Substitutions in a minibinder directed at a mouse Lhx4–ISL-2 fusion

The target was a fusion of the mouse LIM/homeobox protein Lhx4, a linker and the insulin gene enhancer protein ISL-2. The site comprised short strands and neighbouring loops and helices, with a mix of hydrophobic and charged side chains.

Target sequence: GSMQQIPQCAGCNQHILDKFILKVLDRHWHSSCLKCADCQMQLADRCFSRAGSVYCKEDFFKRFGTKCTACQQGIPPTQVVRKAQDFVYHLHCFACIICNRQLATGDEFYLMEDGRLVCKEDYETAKQGGSGGHMGSGGGTPLVAGSPIGHENAVQGSAVEVQTYQPPW

Starting minibinder, 72 residues: PENFRLVRTIPLSENLVARVYKDLNRPRRKAMAVDLGEQYPGYIPIEAYFEEKDMEALDEFLELVIRLRAQQ

Predicted starting complex, target first:
């Protein structure tokens, strides 16, 4: 196609003379040049993008996926997570640090500044007792637990991270 | 914002459809995107652009998509 200025491929920098041209965000590609930046797998129907590079799903979450705030281990992209403000947790790690009870949708709890979670009952008991005071003198933020969400939907905070792409149509 | 009008929906497999649009700002061009529905929220679809006179390009892109997905 050459109705107008022929675009250059973002991968090889040559003009694209093929019958169809792939576009990801604002860059154009030969079909053979649109590959994951890490594993070189050819991409055709979708990709993930960060800082001008494109990735397959697995490599994107390997590089940019979030670690669980409680256990510091990575969260597979296929798992659901719980979120408190900007902190992300495995479902089983979303638990009170005092009594180890998992917090479920609708439970009231307090979020410490470092991401530790304390159920309402234990927080209020510790505050009244004054003993053991390593709950932090600054206190926690009272929150209500939301429903679990997909790990891909929990990633945030980057200008070029995973975004919901909305085509102009 | 560019103006596109949906002109065709092509089912490729369970939960996978291709949508063909006419680019109203470039009347000789069509665009296509492949959509996986709710299975992969948050991913970025790859758009294919081709000249309206080259409808073979539609088939070539769809065959590429099907082939590459079978390799995964």
């Amino acid at each position: 196609g050459s109705m107008q200025q022929i675009p250059q491929c973002a991968g090889c920098n040559q003009h694209i003379l093929d019958k169809f041209i792939l576009k990801v965000l604002d860059r154009h590609w030969h079909s053979s040049c649109l590959k994951c930046a890490d594993c070189q797998m050819q991409l055709a129907d979708r990709c993930f993008s960060r800082a001008g590079s494109v990735y397959c799903k697995e490599d994107f979450f390997k590089r940019f996926g979030t670690k669980c705030t409680a256990c510091q281990q990575g969260i597979p992209p296929t798992q659901v997570v719980r979120k408190a403000q900007d902190f992300v947790y495995h479902l089983h790690c979303f638990a009170c640090i005092i009594c180890n009870r998992q917090l479920a949708t609708g439970d009231e709890f307090y979020l410490m500044e470092d991401g530790r979670l304390v159920c309402k009952e234990d927080y209020e008991t510790a505050k009244q007792g004054g003993s053991g005071g390593h709950m932090g003198s600054g206190g926690g933020t009272p929150l209500v637990a939301g429903s679990p969400i997909g790990h891909e939907n929990a990633v945030q905070g980057s200008a070029v991270e995973v975004q919901t792409y909305q085509p102009p149509w | 914002p560019e103006n596109f009008r949906l002109v065709r929906t092509i089912p490729l497999s369970e939960n996978l459809v291709a949508r063909v649009y006419k680019d109203l700002n470039r009347p000789r061009r069509k665009a296509m995107a492949v959509d996986l529905g709710e299975q992969y929220p948050g991913y970025i679809p790859i758009e294919a652009y081709f000249e309206e006179k080259d409808m073979e390009a539609l088939d070539e892109f769809l065959e590429l998509v099907i082939r590459l997905r079978a390799q995964q």

All structures and binding changes described here were computed predictions, not experimental observations. Each variant was built on, and compared with, the best design so far, termed the current lead.

The first variant, E51W, replaced a glutamate in the binder's fourth strand that had no stable target contact. Here the substitution kept predicted binding steady and was not retained. Trp51 rested against target Met3, a contact that apparently added little.

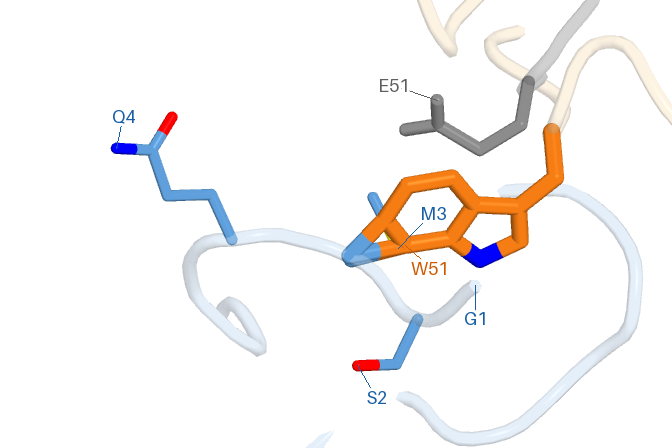
E51W near target Met3 and Gln4, with the old side chain in gray, the new one in orange and target residues in blue. Dashes in these pictures mark polar contacts in a single prediction; some don't hold up in repeat predictions, and the text doesn't count them.

R26L and Y43A altered binder loops, where Arg26 had no lasting contact and Tyr43 lay against target Arg46 and Phe48. With both made, predicted binding went up, and the variant became the current lead. Ala43 kept both partners, Leu26 grazed target Gln4, and binder Gln72 left target Met41. The aromatic ring thus seemed dispensable, although neither substitution could be credited alone.

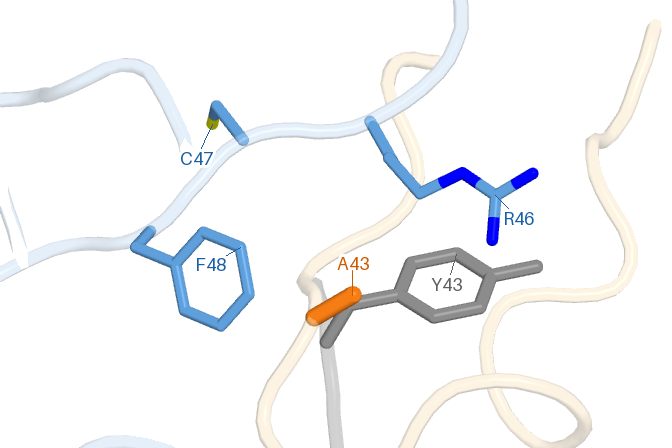
Y43A beside target Arg46, Cys47 and Phe48.

A57L enlarged a residue of the binder's helix that touched target Lys19. The predicted consequence for complex formation was a loss. Leu57 reached target Phe20 as well, but binder Glu56 and Glu60 lost their salt bridges to Lys19, and Glu60 left Phe20. The added bulk probably disturbed this patch more than a new bridge from binder Asp54 to Lys19 could offset.

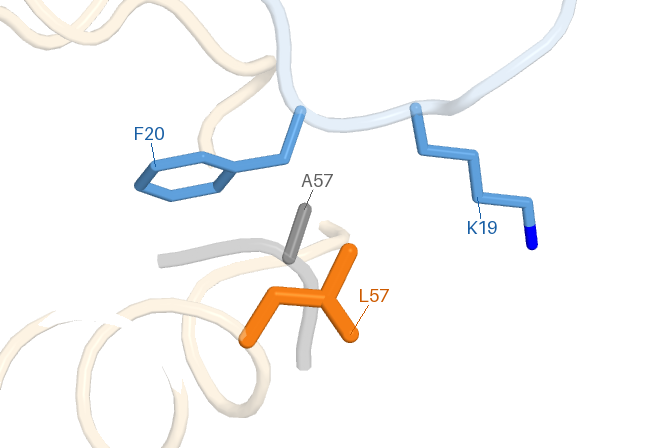
A57L beside target Lys19 and Phe20.

D35E lengthened a third-strand binder residue with no regular partner, while P45L replaced a fourth-strand proline lying against target Tyr165. The result was far poorer predicted binding. No reliable bound arrangement emerged, so new contacts could not be assigned. Proline may have held the strand in a suitable shape, but its role was not isolated.

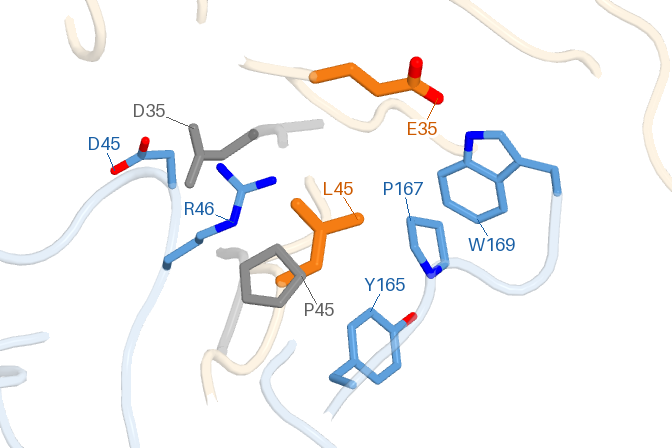
P45L and D35E with target Asp45, Arg46 and Tyr165.

P1T changed the binder's first residue, which brushed target Pro168 and Trp169, and came with I46K. Binder Ile46 sat in a pocket lined by target Leu22, Val24, Leu34 and Leu43 through Cys47, and its backbone hydrogen-bonded to that of Asp45. Carrying both substitutions, the binder was predicted to bind far worse than the current lead and could not be placed with confidence. Burying a charge among hydrophobic side chains was the likeliest cause.

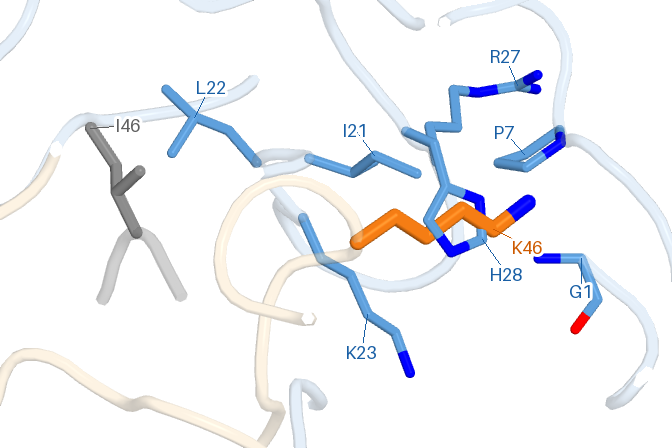
I46K overlaid on the earlier design's pose, near target Ile21, Leu22 and Lys23.

E38L replaced a binder loop residue without a steady partner, and Y49H altered the fourth strand. Tyr49 had paired with the backbone of target Ile21, hydrogen-bonded to Lys23 and leaned on Lys23 and Pro168. In the model, this variant seemed to bind far less strongly than the current lead. Its position was uncertain, leaving no contacts to show which substitution was responsible.

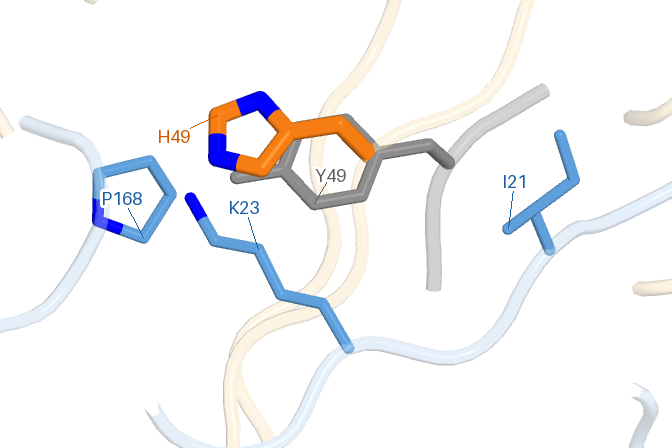
Y49H overlaid on the earlier design's pose, with target Ile21, Lys23 and Pro168.

L36E put a charge on a binder loop position that had no consistent target contact. Here the substitution raised predicted binding and was carried forward. Glu36 lay near the like-charged target Asp45, which did not explain the gain. The benefit may have been indirect: binder Tyr21 gained a hydrogen bond to target Trp169, and binder Val34 and Tyr40 met target Asp45 and Phe61, respectively, although some helix contacts were lost.

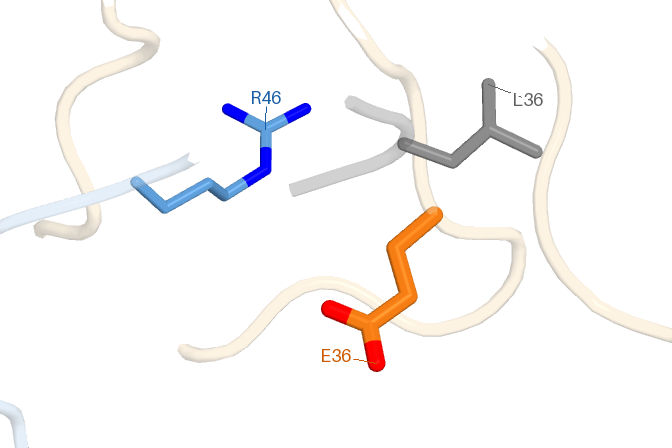
L36E near target Arg46.

E36D then shortened that glutamate near target Asp45. With this change, predicted binding stayed put, and Glu36 was kept. Asp36 formed a salt bridge with target Arg46, but binder Tyr40 left target Phe61 and binder Ile44 left target Val24, so gains and losses plausibly cancelled.

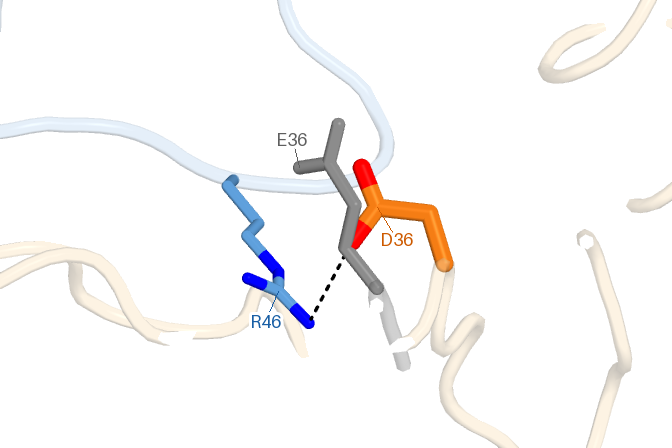
E36D near target Arg46.

I46W placed tryptophan at the binder position enclosed by target Leu22, Leu34 and Leu43 through Cys47. The computed effect on complex formation was a large loss, with no dependable pose. This single substitution showed that the position itself was sensitive. Since tryptophan is also hydrophobic, the pocket probably selected for size and shape too.

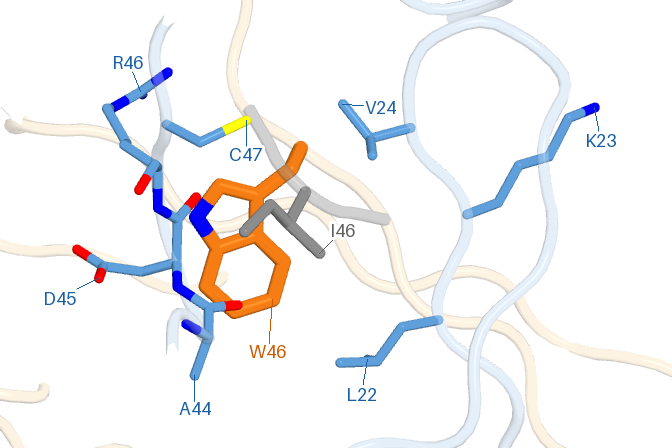
I46W overlaid on the earlier design's pose, with target Leu22, Val24 and Cys47.

A43E and E47Q came next. Binder Ala43 touched target Phe48, while binder Glu47 paired with the backbone of target Lys23, hydrogen-bonded to Tyr165 and touched Trp169. On balance, predicted binding was unaffected, and the current lead stood. Glu43 added a salt bridge to target Arg46, and Gln47 kept the backbone bond but traded its other partners for Pro168. The changes may have offset each other, or each mattered little.

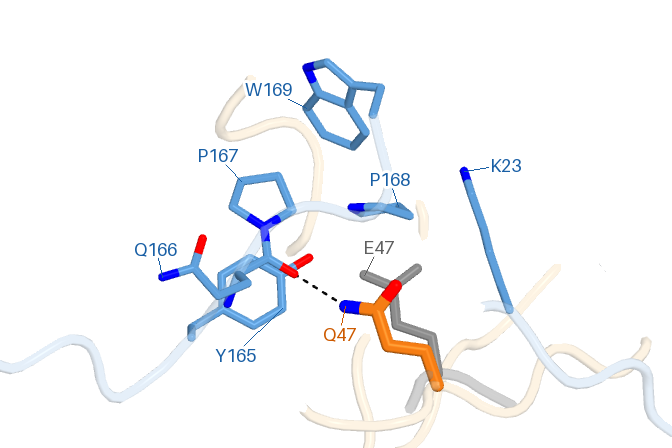
E47Q with target Lys23, Tyr165, Pro168 and Trp169.

Y40P and Y49E removed two binder tyrosines. Tyr40, in a loop, lay against target Phe48, Lys57, Phe61 and Glu152, while Tyr49 engaged target Ile21 and Lys23. Carrying both, the binder was expected to bind like the current lead, which was kept. Pro40 held the same partners except Glu152, and Glu49 preserved the backbone bond to Ile21 while adding a salt bridge to Lys23. Neither ring appeared essential in this combination.

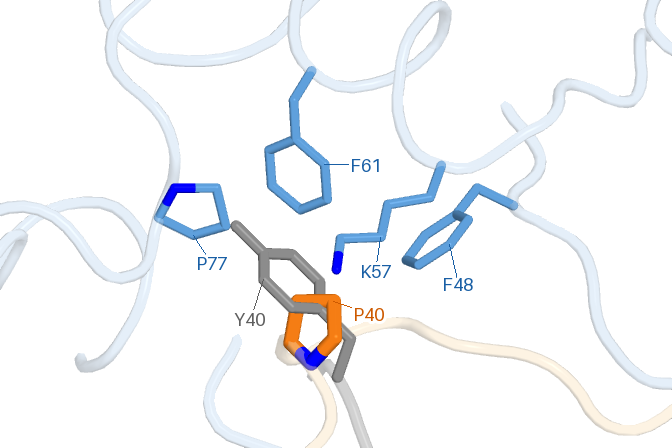
Y40P with target Phe48, Lys57 and Phe61, the old binder overlaid on the new pose.

A33P changed a third-strand binder residue touching target Trp169, and E60L a helix residue touching target Phe20. The outcome was much poorer computed binding, without a trustworthy complex. Proline lacks the amide hydrogen used in strand pairing and may have disrupted the binder's sheet, though losing an acid near target Lys19 could also have contributed.

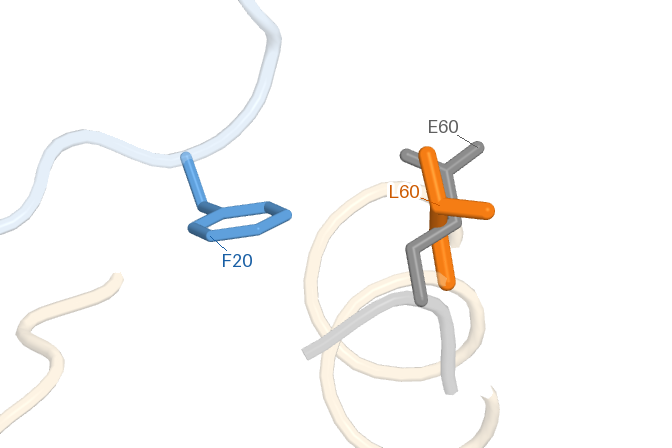
E60L overlaid on the earlier design's pose, beside target Phe20.

M32I replaced a third-strand binder methionine that only skimmed target Trp169. The modelled variant seemed to bind about as strongly as the current lead and was set aside. Ile32 had no persistent target contact, consistent with a peripheral position.

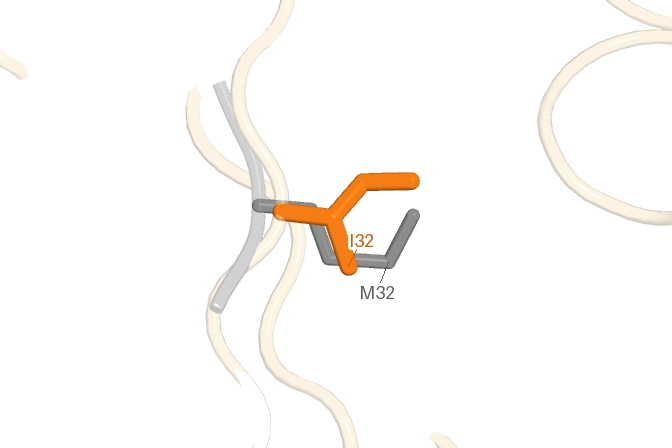
M32I, with no target residue close enough to be drawn.

Y40V and D54F altered binder loops at Tyr40, which covered target Phe48, Lys57, Phe61 and Glu152, and Asp54, which touched target Lys19. Here the pair sharply lowered predicted binding, and no pose was well defined. Because proline had been tolerated at position 40, loss of the ring alone was an unlikely explanation. Valine's branched shape or a bulky group near Lys19 may have been at fault.

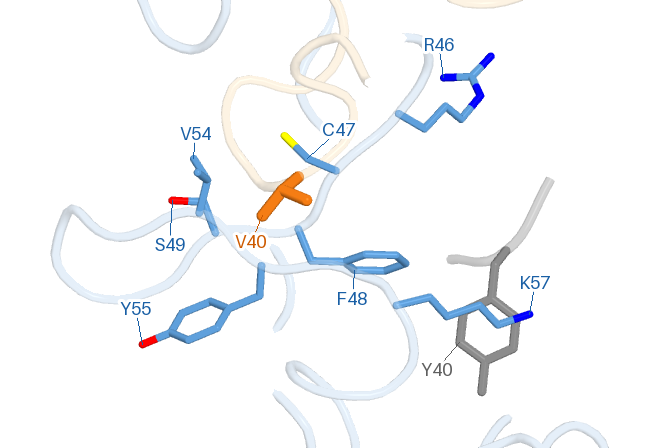
Y40V overlaid on the earlier design's pose, with target Phe48, Tyr55 and Lys57.

D54N and E56D both concerned target Lys19, which binder Asp54 touched and binder Glu56, in the helix, held in a salt bridge. When both were made, predicted binding went up, and this variant became the current lead. Asp56 kept the bridge and also lay against Lys19, whereas Asn54 lost steady contact. Binder Glu2 and Glu38 gained salt bridges to target Lys23 and Arg46, respectively. Better charge pairing overall may have outweighed the approach of binder Arg69 to target Arg46, but the two substitutions were not tested separately.

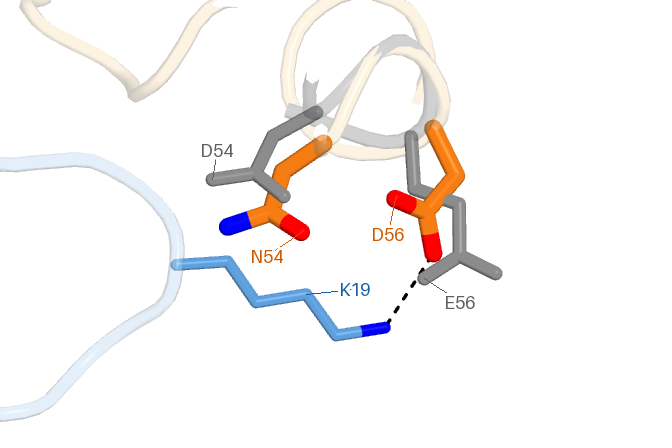
E56D and D54N near target Lys19.

E38Q neutralized the binder glutamate now bridged to target Arg46, while I46S put a small polar residue in the pocket around target Leu22, Val24 and Leu34. The predicted consequence was a large loss of binding, with no credible placement. An underfilled pocket would fit the earlier sensitivity of binder position 46, although removing the bridge may also have mattered.

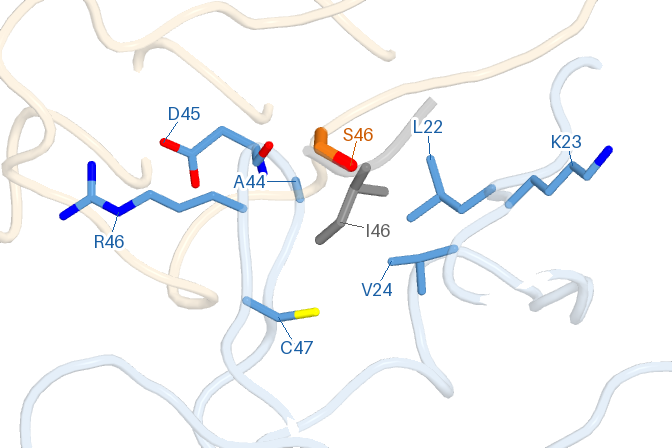
I46S overlaid on the earlier design's pose, with target Leu22, Val24 and Cys47.

E38H replaced the same partner of target Arg46, and A48L enlarged a fourth-strand binder alanine in light contact with target Phe20, Ile21 and Leu22. The result was far poorer modelled binding and an unresolved pose. Leucine may have crowded the paired strands. However, every variant altering binder Glu38 had fared badly, each with a second substitution, so the cause remained ambiguous.

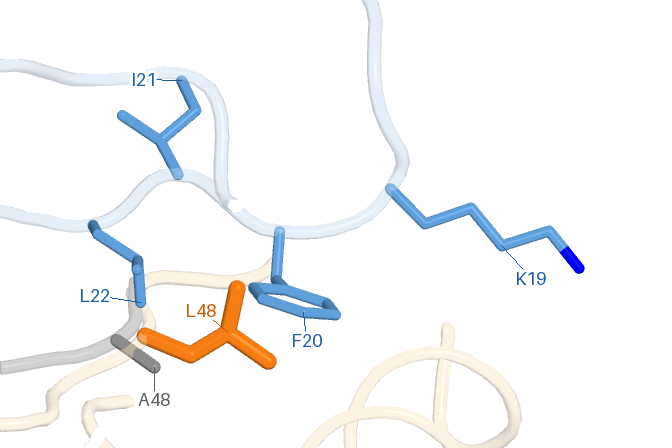
A48L overlaid on the earlier design's pose, with target Phe20, Ile21 and Leu22.

A33K introduced a long basic side chain at a third-strand binder position that grazed target Asp45. Carrying it, the binder was predicted to bind worse than the current lead. Lys33 reached target Trp169, but the salt bridges from binder Glu2 and Glu38 to target Lys23 and Arg46 disappeared, which probably cost more than the new contacts supplied.

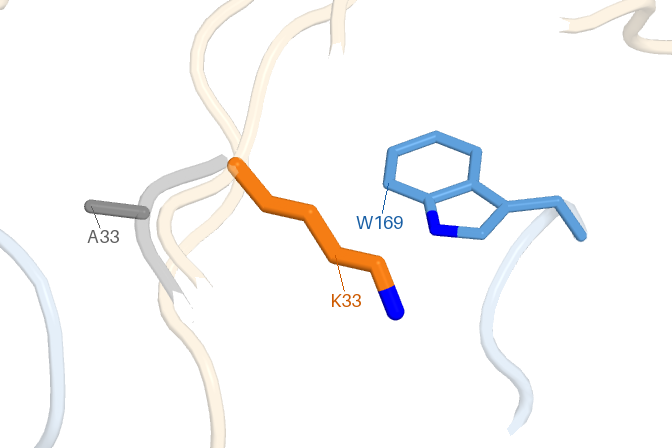
A33K near target Trp169, the old binder overlaid on the new pose.

The best design overall carried R26L, L36E, Y43A, D54N and E56D. It was predicted to bind far better than the starting design, with a confidently modelled interface.

Final sequence: PENFRLVRTIPLSENLVARVYKDLNLPRRKAMAVDEGEQYPGAIPIEAYFEEKNMDALDEFLELVIRLRAQQ

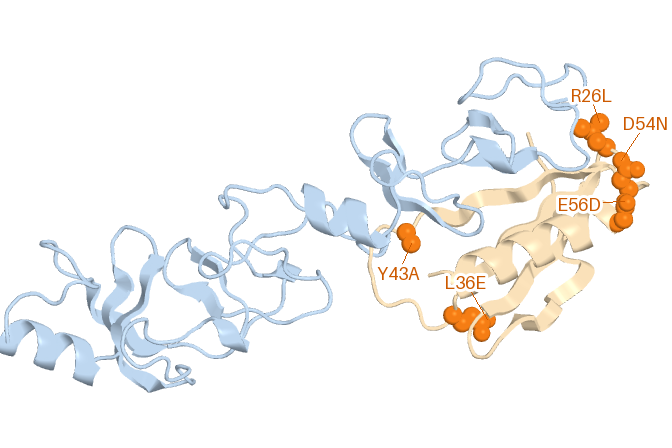
The final complex, with the target in pale blue, the binder in pale orange and side chains differing from the start as orange spheres.

Taken together, the predictions favored a binder strand whose residues 44, 46, 47 and 49 paired with the backbones of target Cys47, Asp45, Lys23 and Ile21, respectively. At its centre they favored a medium-sized hydrophobic side chain, Ile46, over charged, bulky or small polar replacements. Binder Phe50, Ala57 and Phe61 covered target Phe20, with alanine preferred to leucine at 57, and binder Leu64 and Val65 met target Ala44. Near target Phe48, binder positions 40 and 43 supplied packing without needing aromatic rings.

Around this core, the predictions favored acidic binder residues facing basic target residues: Asp56 and Glu60 at Lys19, Glu2 at Lys23, and Asp35 and Glu38 at Arg46. An acid was also preferred to leucine at binder position 36, although an extra salt bridge did not guarantee a gain. The predictions argued against lysine at binder position 33 and, less certainly because the substitutions came in pairs, against proline at 33, leucine at 45 or 48, phenylalanine at 54, and removing the acid at 38 or 60.